# Fitting a minibinder to a complex I LYR protein

The surface this binder covers is mostly helical, with leucines and aromatic side chains lying among charged and polar ones. It belongs to a Complex 1 LYR protein domain-containing protein from Bilateria, and the binder is a 65-residue miniprotein that meets it with two helices. All structures here are computer models, and every effect on binding is estimated from them, not measured.

Target sequence: MANPLKEQVIKLYKTLLYLGRDYPQGAAYFRGRLKSAFMKNKDEMDPEKIQKLVARGDFVIKELEALYFLRKYRAMKKRYFDPEKKSDS

Starting binder sequence: SEEERERLARQIRILISFALRLIRAFRRVMREAGPSPEERDRLWDRFIEFLIEILDQIFRLLEQM

Modelled complex:
Amino acid sequence: MANPLKEQVIKLYKTLLYLGRDYPQGAAYFRGRLKSAFMKNKDEMDPEKIQKLVARGDFVIKELEALYFLRKYRAMKKRYFDPEKKSDS
Amino acid sequence: SEEERERLARQIRILISFALRLIRAFRRVMREAGPSPEERDRLWDRFIEFLIEILDQIFRLLEQM
């Protein structure tokens, strides 16, 4: 009986390894950080951790989206009049 | 029990979906927003740390199944 969930997890892990090729300090260093994180989190499982992780993840995604929009907003604002300047100061 | 396995599987699917959304958002910022080298390094660090935590939870849940 196949376990499609395990296959999805393996695919996700391979995707991360592939993306890590672009890590500024190199793929080997990226893999070392992954391994270190696994060793670090061998303590007891806490059911609340999953809820907190999902909440943090949603916040991280929103931060990334906000950074994207902020850069576009700054580009648009520079093209428009900037009310920062006064008439005679 | 089977109820526990179904609950664990559901949680793993949620985490996988979230990781894929994070990857998509990260790639969009890196490609389209044009972050500076310093911003790129900071984004990579935050991205990696969070993804590592997601993977850790996924593996822990898999081991309970």
């Amino acid at each position: 009986m196949a376990n499609p969930l395990k296959e999805q997890v393996i695919k996700l892990y391979k995707t991360l390894l592939y993306l890590g090729r672009d890590y500024p300090q190199g793929a080997a260093y990226f893999r070392g950080r992954l391994k270190s994180a696994f060793m670090k989190n061998k303590d007891e499982m806490d059911p609340e951790k999953i809820q907190k992780l999902v909440a943090r993840g949603d916040f991280v995604i929103k931060e990334l989206e906000a950074l994207y929009f902020l850069r576009k907003y700054r580009a648009m604002k520079k093209r428009y009049f900037d009310p920062e300047k006064k008439s005679d100061s | 029990s089977e109820e526990e396995r179904e609950r664990l599987a559901r949680q793993i699917r949620i985490l996988i979906s979230f990781a894929l959304r994070l990857i998509r958002a990260f790639r969009r910022v890196m490609r389209e927003a044009g972050p500076s080298p310093e911003e790129r390094d900071r984004l990579w660090d935050r991205f990696i740390e969070f993804l590592i935590e997601i993977l850790d939870q996924i593996f822990r849940l898999l081991e309970q199944m």

Each mutant makes one change in the binder and is compared with the reference, the best design so far. The starting binder is the first reference.

## 1. What does I23→Y do in the first helix?

Prediction: Expected affinity stays about the same, so I23 remains. The isoleucine rests against target T15, L16 and L19. Tyrosine keeps T15 and L19 but loses L16, while binder I16 picks up target L12. The larger ring seems to be accommodated without benefit.

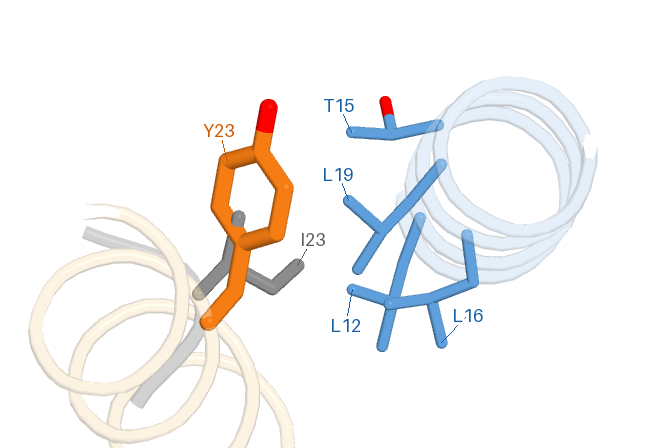
I23→Y, with the old side chain in gray, the new one in orange, and target L12, T15, L16 and L19 in blue. The close-ups each come from a single predicted structure, whose polar contacts are dashed; the text follows the consensus of the predictions, so the two can differ.

## 2. How does E32→W compare with the reference?

Prediction: This mutant is about as likely to bind, by the model, and is set aside. Binder E32 lies against target Y68 and hydrogen-bonds to it. The tryptophan cannot be placed reliably, so what replaces those contacts is unclear.

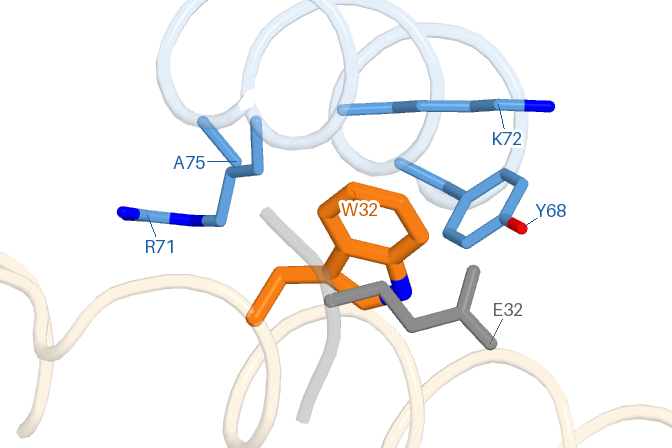
E32→W beside target Y68, R71, K72 and A75.

## 3. What follows from W44→K in the second helix?

Prediction: The change is expected to reduce affinity, and W44 stays. Its broad ring covers target L19, D22, Y23 and P24. A slender, charged lysine probably cannot replace that packing, though its own position is uncertain.

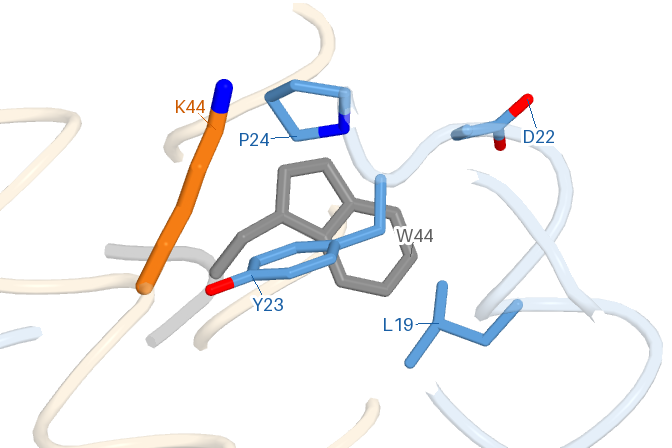
W44→K with target L19, D22, Y23 and P24.

## 4. What is the effect of D45→A?

Prediction: Modelled binding is essentially unchanged, and the reference stands. Binder D45 only grazes target Y23 and R33, and alanine makes no consistent contact. In this design, the carboxylate appears to contribute little.

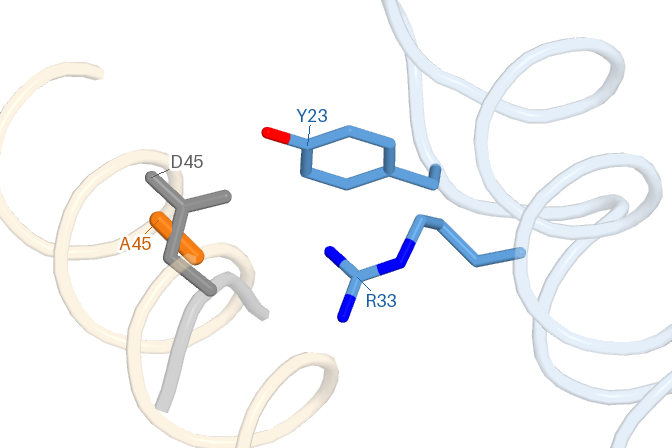
D45→A near target Y23 and R33.

## 5. How does the binder respond to I52→G?

Prediction: The mutant is a better predicted binder and becomes the reference. In the second helix, I52 presses on target R33 and A37, whereas glycine merely brushes L34, A37 and F38. Binder I48 now also reaches target L34. Removing the side chain may let the helix settle against the target, outweighing glycine's usual cost to helix stability.

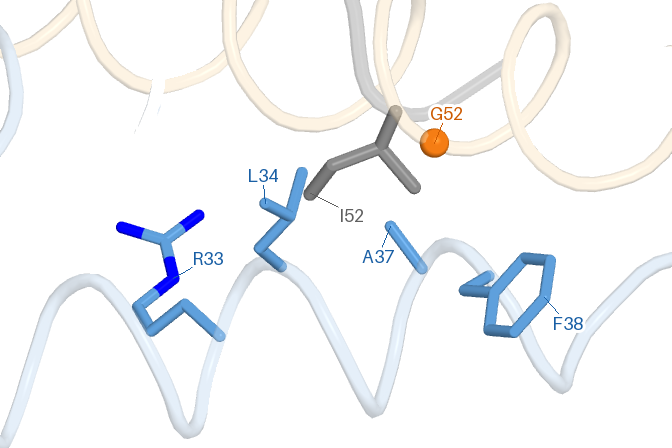
I52→G facing target R33, L34, A37 and F38.

## 6. What happens with G52→F?

Prediction: Affinity is expected to fall, so G52 is retained. Phenylalanine contacts target F30, R33, L34 and A37, but its neighbours pay for it. Binder I48 loses target R33 and L34, and binder D45 loses the salt bridge it makes to R33 in the reference. As with isoleucine, bulk here seems to obstruct the surrounding fit.

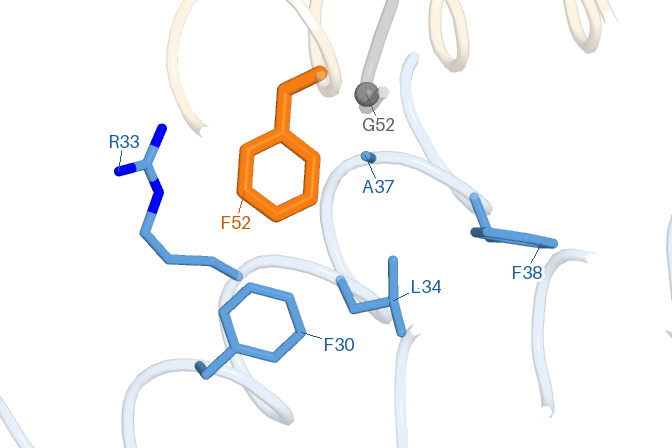
G52→F among target F30, R33, L34, A37 and F38.

## 7. Where does I48→L leave the design?

Prediction: It is less likely to bind, by the model, and I48 stays. Both isomers touch target Y23, F30, R33 and L34. Farther away, contacts shift both ways: binder I16 and I23 lose target Q8 and T15 respectively, while binder R40 and L55 gain target P24 and L12. Side-chain shape may matter, but the contacts give no clear cause.

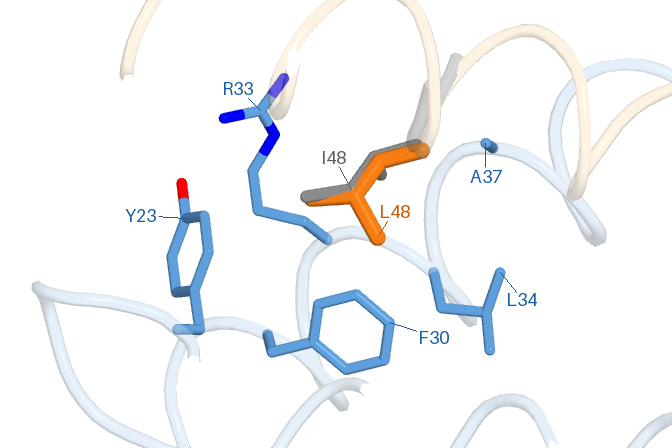
I48→L with target Y23, F30, R33, L34 and A37.

## 8. What does F47→L do at the neighbouring position?

Prediction: This change is expected to enhance affinity and is carried forward. Either side chain meets target L19. With leucine, binder R13 gains target Q8 and binder L20 gains target K11 and T15, although binder I58 and L62 lose target V9. A smaller hydrophobic residue on the second helix may help the first helix seat itself.

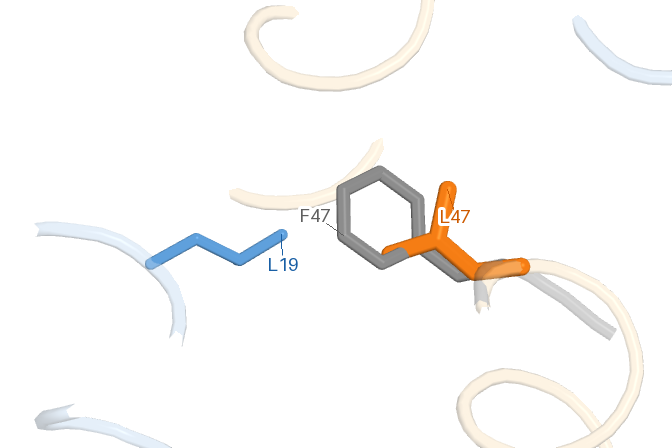
F47→L next to target L19.

## 9. How does R13→S fare?

Prediction: Computed binding is about level with the reference, which keeps R13. The arginine leans on target Q8, while serine hydrogen-bonds to it. Some packing disappears elsewhere, including binder A19 against target L12, which may offset the new bond.

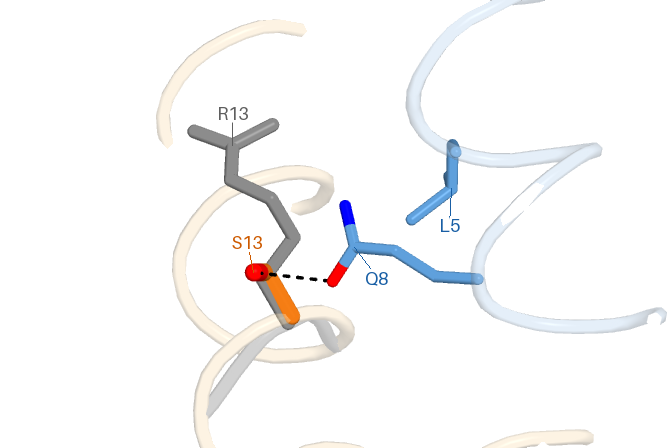
R13→S beside target L5 and Q8.

## 10. What comes of L55→G?

Prediction: The result is a poorer predicted binder, and L55 is kept. From the second helix, this leucine nestles against target L16, L34 and F38, while glycine scarcely reaches F38. The salt bridge from binder E49 to target K40 also goes. Unlike position 52, this site seems to need a side chain to fill hydrophobic space.

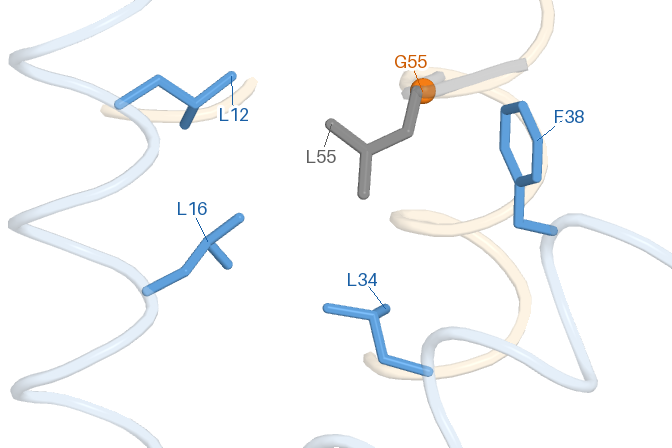
L55→G with target L12, L16, L34 and F38.

## 11. What is the outcome of I48→K?

Prediction: Expected affinity drops, so the reference holds. Lysine leaves the isoleucine's patch of target Y23, F30, R33 and L34 and lies against Y29 instead. Binder R13 and L20 also lose their contacts with target Q8, K11 and T15. A positive charge probably suits neither the nonpolar patch nor its arginine.

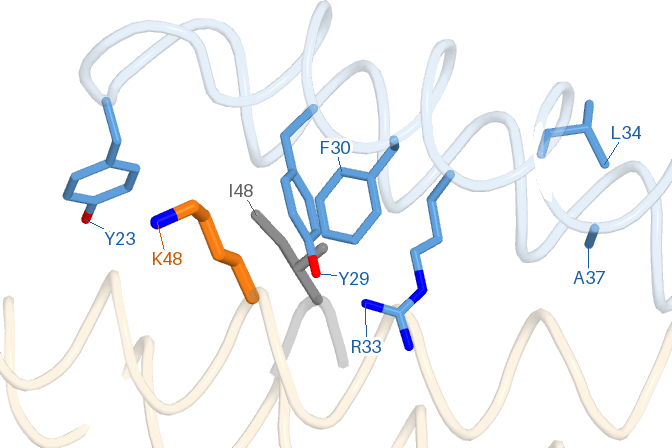
I48→K amid target Y23, Y29, F30, R33, L34 and A37.

## 12. How does I48→L behave with binder L47 in place?

Prediction: It again gives a poorer predicted binder and is dropped. Leucine retains target Y23, F30, R33 and L34, so the contacts do not explain the loss. The same result in both backgrounds suggests a preference for isoleucine, which branches closer to the backbone.

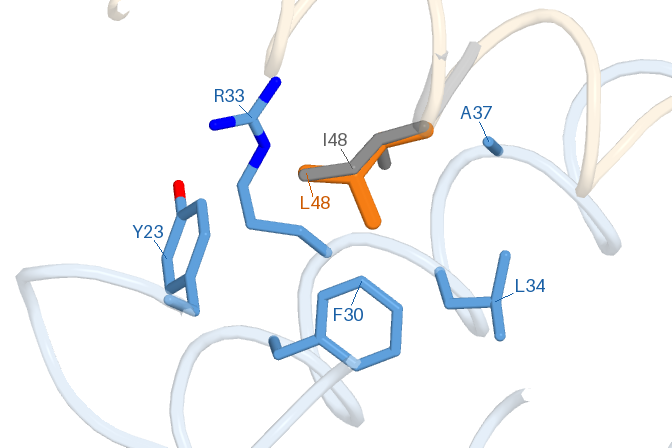
I48→L shown against target Y23, F30, R33, L34 and A37.

## 13. What does D56→A mean for binding?

Prediction: The mutant is more likely to bind, by the model, and takes over as the reference. Alanine keeps the aspartate's contact with target F38 and adds N41. Nearby, binder E53 gains packing with target N41 and a salt bridge to target K49. A small, helix-friendly methyl group plausibly sits better beside an aromatic ring than a carboxylate does.

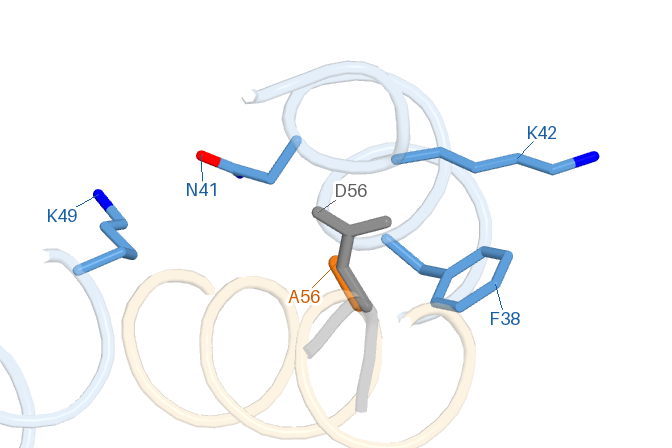
D56→A near target F38, N41, K42 and K49.

## 14. How does F18→L affect the design?

Prediction: Affinity is expected to rise, and L18 joins the reference. On the first helix, F18 spans target V54, G57, D58 and I61, whereas leucine touches only G57. Binder R27 meanwhile gains target Y18. The ring may be too bulky for this stretch of target helix, despite touching more of it.

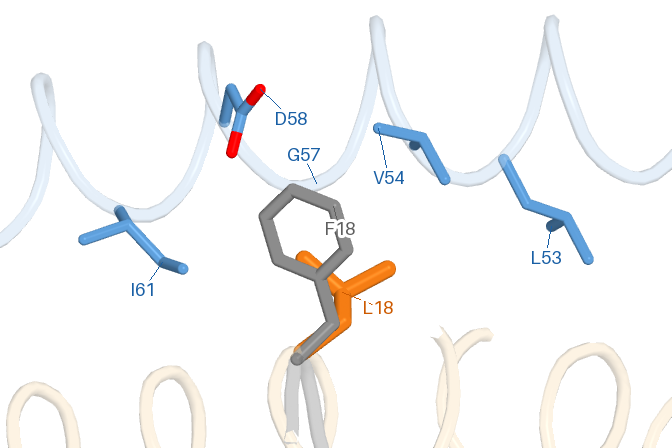
F18→L opposite target L53, V54, G57, D58 and I61.

## 15. What happens with R60→V?

Prediction: There is little difference in expected affinity, and R60 stays. The arginine, late in the second helix, hydrogen-bonds to the backbone of target E44. Valine cannot make that bond and only skims target K42 and M45. New packing elsewhere, such as binder L15 against target L53, may compensate.

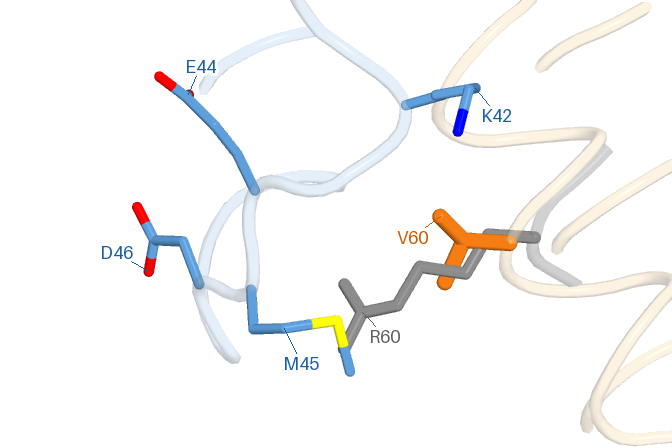
R60→V with target K42, E44, M45 and D46.

## 16. What about R60→A?

Prediction: This is a comparable predicted binder, and the reference is unchanged. Alanine gives up the bond to target E44 and has no lasting contact of its own, while binder L15 and Q57 gain target L53 and I50 respectively. Together with the valine mutant, this suggests that the backbone bond is dispensable.

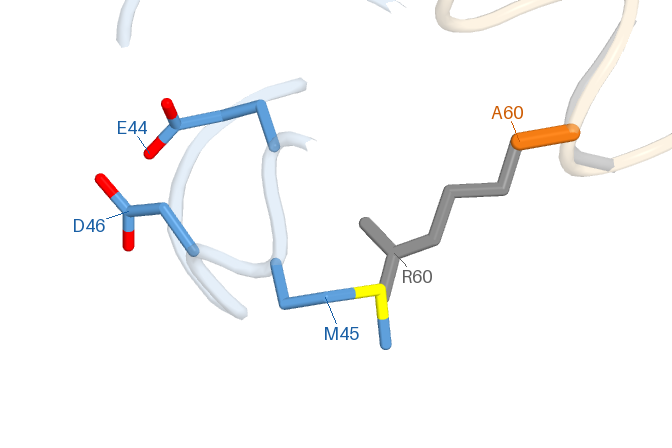
R60→A beside target E44, M45 and D46.

## 17. How does Q57→V compare?

Prediction: The model finds binding about equally likely, so Q57 remains. Glutamine lies along target K49 and L53, and valine along I50 and L53. The more hydrophobic pairing comes with gains and losses elsewhere that may cancel: binder F59 reaches target V9, for example, but binder R13 leaves target Q8.

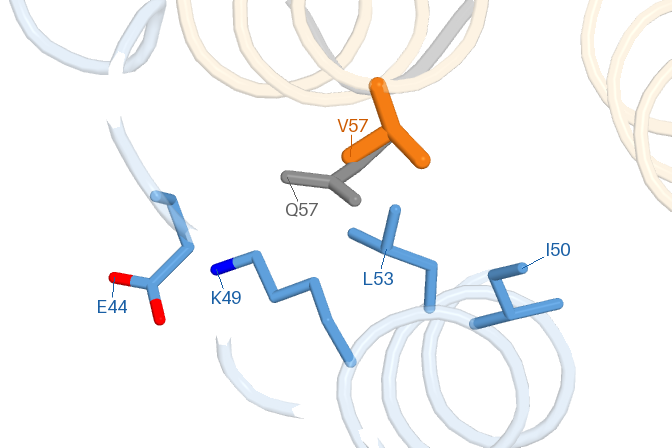
Q57→V near target E44, K49, I50 and L53.

## 18. What does A9→T do early in the first helix?

Prediction: Expected affinity hardly moves, and A9 is retained. Alanine and threonine both make only glancing contact with target L5, so the added hydroxyl and methyl groups apparently have little to engage.

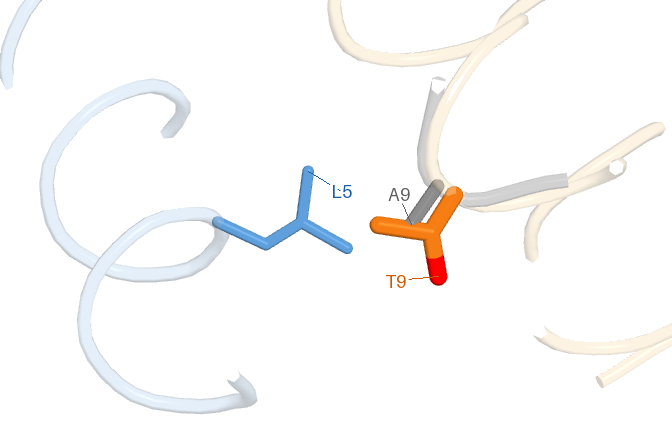
A9→T next to target L5.

## 19. What is the effect of R13→H?

Prediction: The mutant is on a par with the reference as a predicted binder and is not adopted. Histidine rests on target Q8, as arginine does. Since serine is also tolerated, this position seems to accept quite different polar side chains.

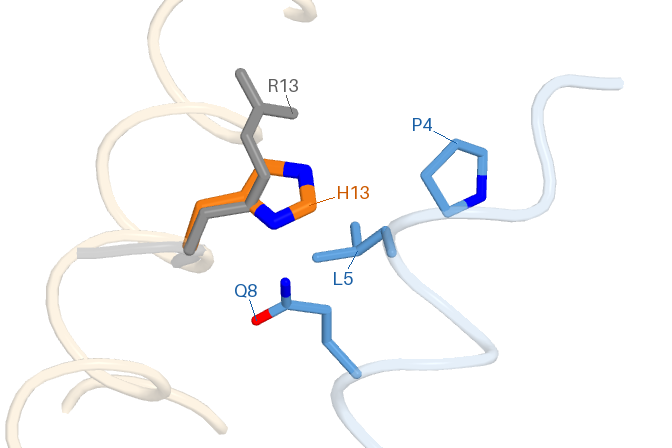
R13→H with target P4, L5 and Q8.

## Which design ranks highest overall?

The best design carries F18→L/F47→L/I52→G/D56→A. It is a far better predicted binder than the start, and its interface is modelled with confidence.

Final binder sequence: SEEERERLARQIRILISLALRLIRAFRRVMREAGPSPEERDRLWDRLIEFLGEILAQIFRLLEQM

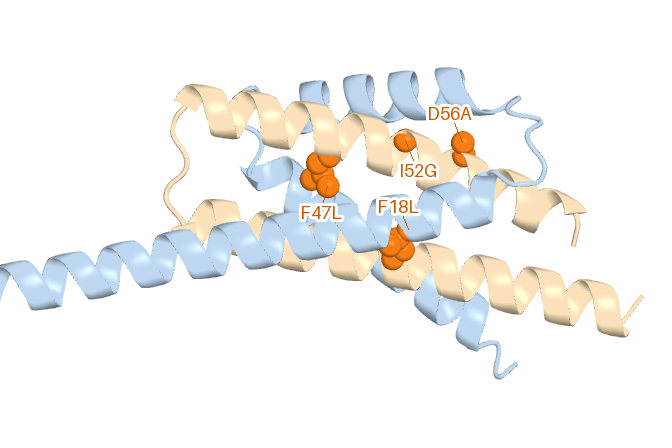
The whole final complex, with the target in pale blue, the binder in pale orange, and side chains that differ from the start as orange spheres.

## What does this target want from a binder?

The predictions favor a hydrophobic face with bulk in specific places. On the binder's second helix, W44 covers the target around L19, Y23 and P24, I48 meets target Y23, F30 and R33, and L55 fills the space by target L16, L34 and F38. These sites appear to call for a broad aromatic ring, isoleucine in particular, and a substantial aliphatic side chain, respectively.

Around them, the predictions favor smaller residues: leucine over phenylalanine at binder positions 18 and 47, glycine at 52 and alanine at 56. Binder positions 9, 13, 23, 32, 45, 57 and 60 tolerate the changes tried, with no clear predicted gain. Salt bridges such as binder E53 to target K49 and R56 accompany the packing, though their own contribution is untested.

By the model, the things to avoid are lysine at binder position 44 or 48, leucine at 48, glycine at 55 and bulk at 52. A side chain that touches more of the target can still lower predicted affinity, so each is best judged together with what happens to its neighbours.